The target is an acylphosphatase from Pseudomonadota.

Target sequence: MSEHRSVAIIVRGRVQGVGYRAWTKGVAEARGLAGTVRNRQDGSVEAHLAGPAEAVAAVIEACRQGPPGARVEDLTVSDRAASSPAAGTRGVQILPTA

Starting antibody Fv (heavy chain H:, light chain L:, each numbered sequentially): VH: QVQLQQSGAELVRPGTSVKISCKASGYNFTSYWMGWVKQRPGHGLEWIGDINPGDGDTNYNEKFKGKATLTADTSSSTAYMQLSSLTSEDSAVYFCATDKVYDPYWGQGTTLTVSS VL: DIQMTQSSSSFSVSLGDRTTITCKASEDVYNLVAWFQQKPGNAPRLLISGASYRATGVPSRFSGSGSGKDYTLSITSLQTEDVATYYCQQGDPDSVTFGGGTKLEIK

Predicted complex (target, then binder):
């Protein structure tokens, strides 16, 4: 049985306005992950992703590069239980800027 | 078989502190966050916070910051929640719960009664 | 915080009937909704995640639906073991909140 992993990822750099959220949703869903992604008012992109540990690791590595228009300067990862409700999300939802 | 066994019911006086334990078995304790939930009659369920037993990192609902302190002891596979400066508002059933791929596992609950 | 409102605190329903339990969010929650069943003396049990996906081992008579701010749990062919309190929950990563619960009783 593969290990389940939940993470929060904060991506900093030239990452807003470059299709980062839509790209993240596509990459994460292609690997069977669930969660959320949103722009932050400080210019960062924040994602919460859950699923098989190997898939989570692969998406984290992809996020270090981002879509072609992005320039990722920093990416931090925190391992988190998605709160009980978030453990049940299906697919990756793009949330409003906050 | 995953099991979360919580400590027994507590009857305590206002102004004191209490520490509730949640002993985990049947899975790798350090691989999953442990969450805590408060339930009072008529108030439903409230998320208190969670802890990563592997590194001790915590996340708190702002409402419970200063009230609850979460810790974990990896040698005994036991998570703890300390509640301080108890008042009658802290009288509730408290649950621990872990996150698994498909179904979160929950402890049986610990009833806390704060009586003047 | 996003508030989840379950307008009915209790229902009485006949065995074999269909019932629905509703939950209204104070703002869009993007289908990040779960439903839990809790019987007296027990911890909550996950029934539905992602607004409409049944958890493993949950009978098909339970179903969830909704979008935006409005979500429902449907129970068809009510059984005696379905007597419980049902909670909705929204799972925005910034805030997790539960509804107040709806107690289901048999007439």

All the complexes here are modeled, so both structures and binding outcomes are predictions rather than measurements.

## Step 1: H:101, L:32, L:91

With V to L at position H:101, L to V at position L:32 and G to F at position L:91, the modeled complex seems more loosely bound. In the parent sequence, L:L32 (CDR-L1) rests against target T36 and T89, while H:V101 grazes target H4 and L:G91 grazes target P85 and A86. The variant has no reliable pose, and the edits' effects can't be separated.

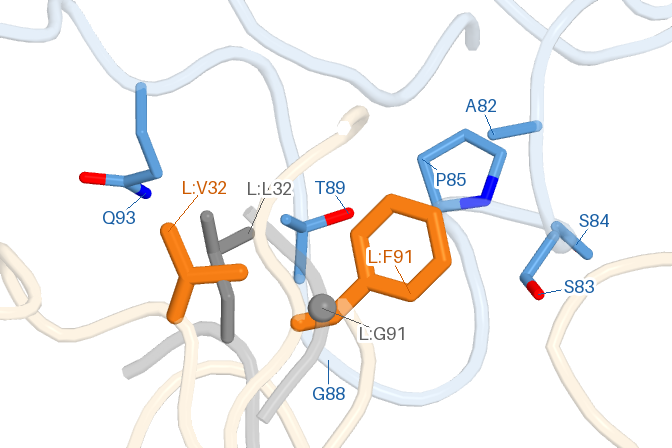
L to V at L:32 and G to F at L:91 near target P85 and T89, with old side chains gray, new ones orange and target residues blue. Throughout, dashed lines are the polar contacts of just the one model drawn; some don't hold up in repeat predictions, and the text doesn't count them.

## Step 2: H:31, L:49, L:92

Next come S to H at position H:31, S to M at position L:49 and D to N at position L:92. The predicted verdict is an impaired binder. H:S31 brushes target E3, framework L:S49 lies against target G88, and L:D92 (CDR-L3) forms a salt bridge with target R38. Neutralizing that acid may contribute, but the variant can't be placed with confidence.

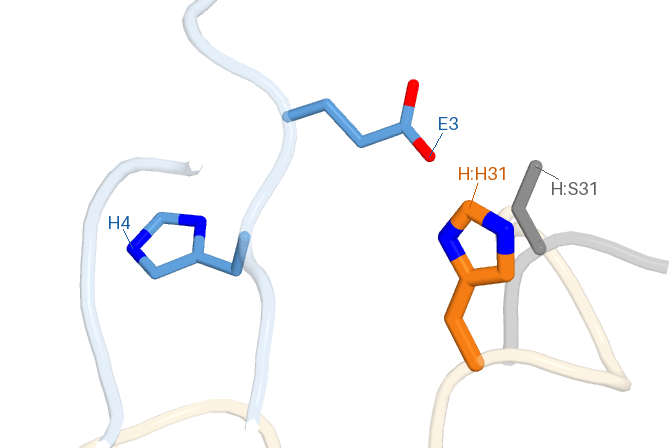
S to H at H:31, with target E3 and H4.

## Step 3: H:50, L:53, L:93

The variant with D to Y at position H:50, Y to D at position L:53 and P to N at position L:93 is predicted to bind more weakly than the parent sequence. H:D50 has no consistent contact, but L:Y53 (CDR-L2) leans on target R90, and L:P93 (CDR-L3) nestles against target T36, H48 and L95. Replacing both rings with polar groups could cost packing, though the new pose is uncertain.

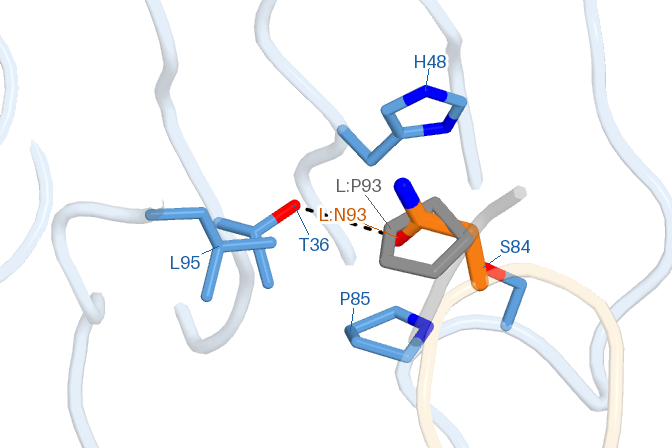
P to N at L:93, with target T36, H48 and L95.

## Step 4: L:91

For G to P at position L:91, predicted binding deteriorates sharply. This CDR-L3 glycine only skims target P85 and A86, and the variant finds no convincing pose. Proline adds bulk and restricts the backbone, so the loop probably needs glycine's small size or conformational freedom.

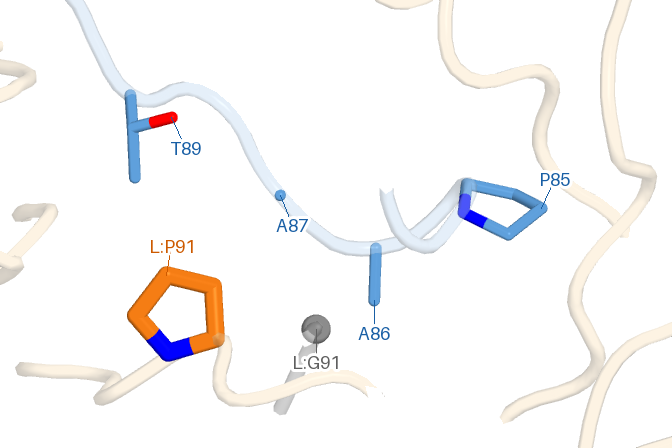
G to P at L:91, with target P85, A86 and A87.

## Step 5: H:59

Swap in N to K at position H:59 and predicted binding ends up about the same. The pose shifts, but neither side chain at this CDR-H2 position holds a lasting target contact, which probably explains the indifference. The parent sequence stays.

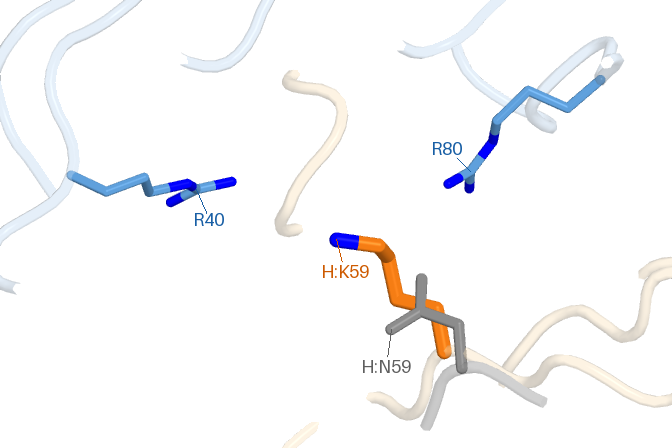
N to K at H:59, with target R40 and R80 and the old binder overlaid on the new pose.

## Step 6: H:101, L:53, L:92

With V to N at position H:101, Y to H at position L:53 and D to H at position L:92, the predicted complex looks looser. The edits disturb a faint contact with target H4, packing on target R90 and the salt bridge to target R38, respectively. Without a dependable pose, the cause stays open.

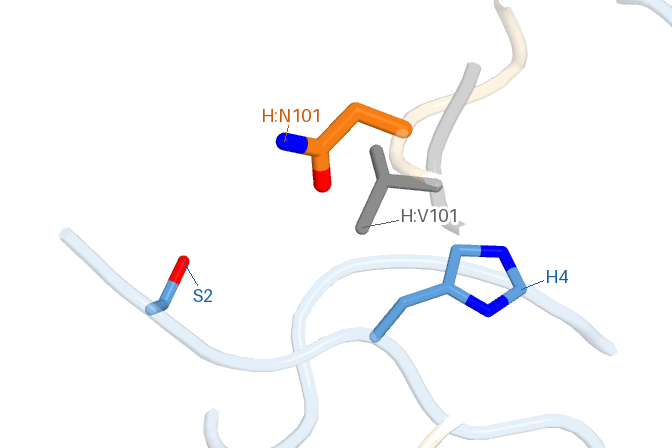
V to N at H:101, with target S2 and H4.

## Step 7: L:53, L:91, L:94

This step combines Y to F at position L:53, G to A at position L:91 and D to N at position L:94. The prediction is an impaired binder. L:D94 (CDR-L3) pairs with target R38 and R40, and asparagine keeps its shape without its charge. That is a plausible cost, but the ring on target R90 and the glycine change too, and the pose is unresolved.

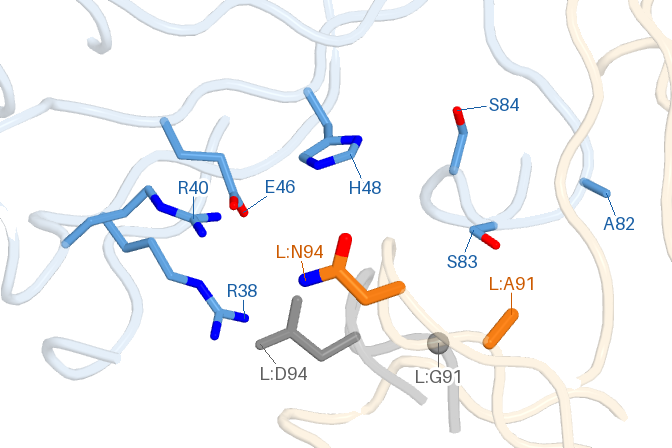
D to N at L:94 and G to A at L:91, with target R38, R40 and S84.

## Step 8: L:30

As a variant of the parent sequence, Y to K at position L:30 is a weaker predicted binder. The CDR-L1 tyrosine covers target L95 and P96, whereas the lysine variant has no trustworthy placement. This nonpolar patch probably suits a broad ring better than a flexible, charged chain.

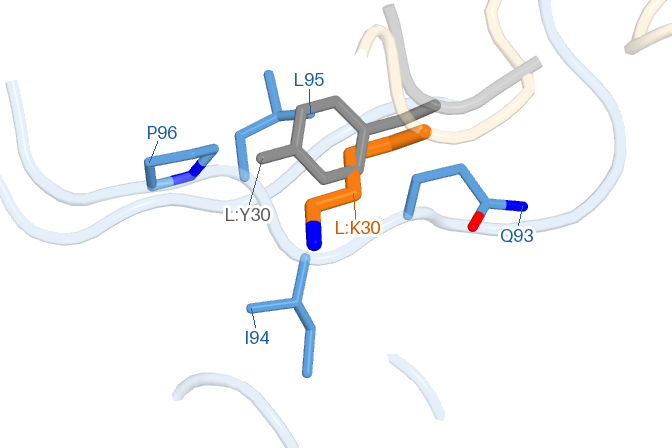
Y to K at L:30, with target L95 and P96.

## Step 9: H:102

After Y to F at position H:102, predicted binding improves. The CDR-H3 tyrosine has no persistent contact, but phenylalanine settles against target P85. Dropping the hydroxyl likely makes the ring easier to bury beside proline. This becomes the parent sequence.

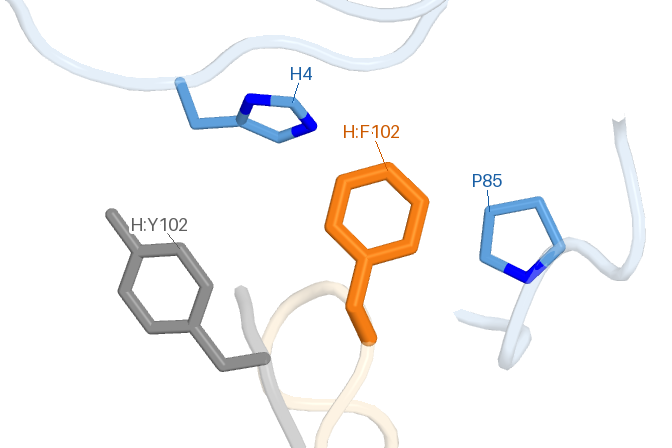
Y to F at H:102, with target H4 and P85 and the old binder overlaid on the new pose.

## Step 10: H:101, H:104, L:92

Swap in V to K at position H:101, P to L at position H:104 and D to N at position L:92, and the binder is predicted to be much weaker. In the parent sequence, H:V101 now sits against target H4, H:P104 has no regular partner, and L:D92 still pairs with target R38. Adding a positive charge and removing a negative one may be unhelpful on this arginine-rich surface, but no clear pose emerges.

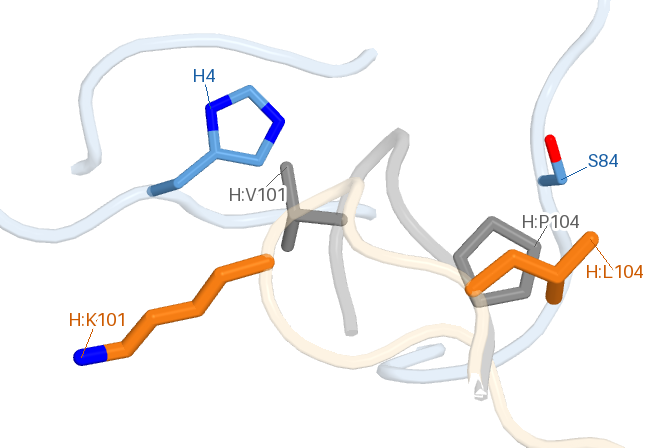
V to K at H:101 and P to L at H:104, with target H4 and S84 and the variant overlaid on the earlier pose.

## Step 11: H:102

With F to D at position H:102, the modeled complex seems less tightly bound. The ring against target P85 is gone, and the pose becomes doubtful. Aspartate is small and costly to bury, consistent with this site preferring a nonpolar side chain.

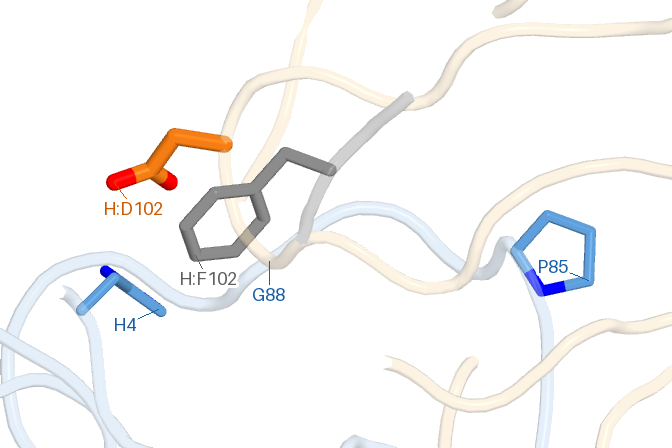
F to D at H:102, with target H4, P85 and G88.

## Step 12: H:104, L:91, L:94

Here the edits are P to D at position H:104, G to P at position L:91 and D to E at position L:94. The computed verdict is a severely impaired binder, with no settled pose. H:P104 has no steady contact, L:G91 brushes target A86, and L:D94 bridges target R38 and R40 close to the like-charged target E46. Proline at L:91 was already damaging alone, so this says little about the other edits.

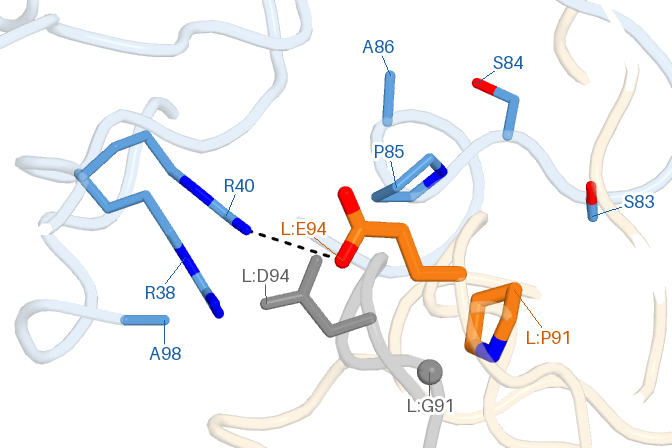
G to P at L:91 and D to E at L:94, with target R38, R40 and A86.

## Step 13: H:99, H:101, L:53

The variant with D to Y at position H:99, V to I at position H:101 and Y to M at position L:53 is a stronger predicted binder. In CDR-H3, H:D99 touches target A82, whereas H:Y99 lies along target S83, S84 and P85. H:I101 keeps target H4 and also reaches target R5, A50 and G51. L:M53 retains target R90 and adds target T89.

Elsewhere, L:A34 meets target A86, L:L46 meets target P85, and L:G50 gains a backbone-to-backbone hydrogen bond with target A86. Broader packing along this loop probably helps, though no edit is tested alone. All three carry forward.

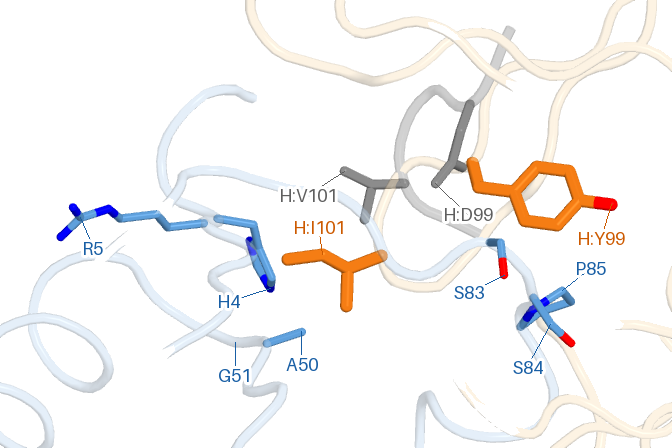
D to Y at H:99 and V to I at H:101, with target H4, R5, S83, S84 and P85.

## Step 14: H:52, H:104, L:50

For N to W at position H:52, P to V at position H:104 and G to A at position L:50, predicted binding improves greatly. In CDR-H2, H:N52's hydrogen bond to the target D79 backbone gives way to H:W52 packing against target R80 and A81. H:V104 (CDR-H3) reaches target P85, which the proline did not hold. L:A50 (CDR-L2) preserves the backbone bond to target A86.

H:D55 also gains a salt bridge with target R80, and L:M53 moves from target T89 to G88. Hydrogen bonds from L:S52 to target R90 and L:Q89 to target S84 disappear. The added packing and charge pairing presumably outweigh those losses, and the edits enter the parent sequence together.

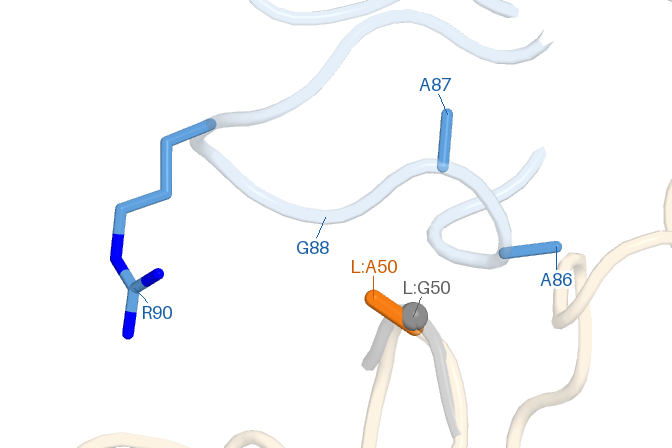
G to A at L:50, with target A86, A87, G88 and R90.

## Step 15: H:102, L:93, L:94

Swap in F to W at position H:102, P to N at position L:93 and D to E at position L:94, and predicted binding ends up far weaker. H:F102 by now rests on target H4 and T89, L:P93 on target T36, H48 and L95, and L:D94 pairs with target R38 and R40. A larger ring, a lost proline or a longer acid could each spoil the fit, and the uncertain pose can't distinguish them.

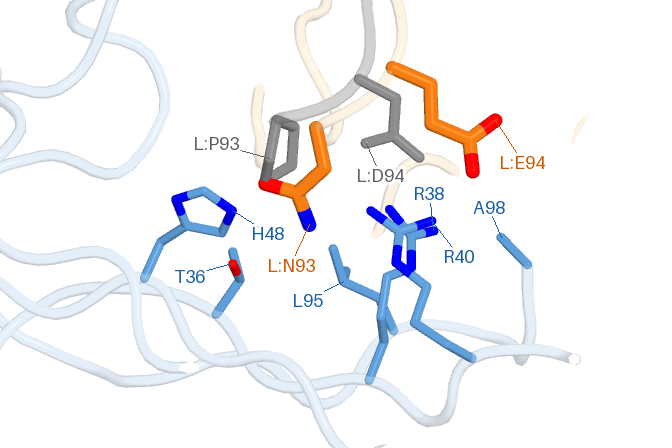
P to N at L:93 and D to E at L:94, with target R38, R40, H48 and L95 and the variant overlaid on the earlier pose.

## The resulting design

The best design carries the edits from steps 9, 13 and 14. It has a confidently modeled interface and is predicted to bind far better than the start.

Final sequence: VH: QVQLQQSGAELVRPGTSVKISCKASGYNFTSYWMGWVKQRPGHGLEWIGDIWPGDGDTNYNEKFKGKATLTADTSSSTAYMQLSSLTSEDSAVYFCATYKIFDVYWGQGTTLTVSS VL: DIQMTQSSSSFSVSLGDRTTITCKASEDVYNLVAWFQQKPGNAPRLLISAASMRATGVPSRFSGSGSGKDYTLSITSLQTEDVATYYCQQGDPDSVTFGGGTKLEIK

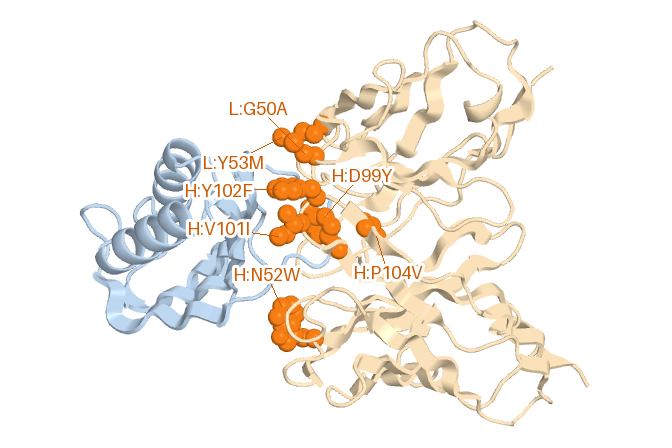
The final complex, with the target pale blue, the binder pale orange and side chains that differ from the start as orange spheres.

## What this target wants

The predictions favor aromatic and nonpolar packing along the target loop from R80 to R90. H:W33 and H:W52 cover target R80 and A81, while H:Y99, H:V104 and the light-chain framework surround target P85. L:A50 bonds to the target A86 backbone, and L:M53 lies on target G88 and R90. H:I101 and H:F102 meet target H4, and L:Y30, L:L32 and L:P93 share the patch around target L95. Among the gains, only phenylalanine at H:102 is demonstrated alone.

The favored design also sets aspartates against target arginines: H:D55 and H:D57 at R80, L:D92 at R38, and L:D94 at R38 and R40. Every variant altering L:92, L:93 or L:94 is predicted to bind worse, although always alongside other edits. The clearest things to avoid are proline at L:91 and the charged replacements lysine at L:30 and aspartate at H:102.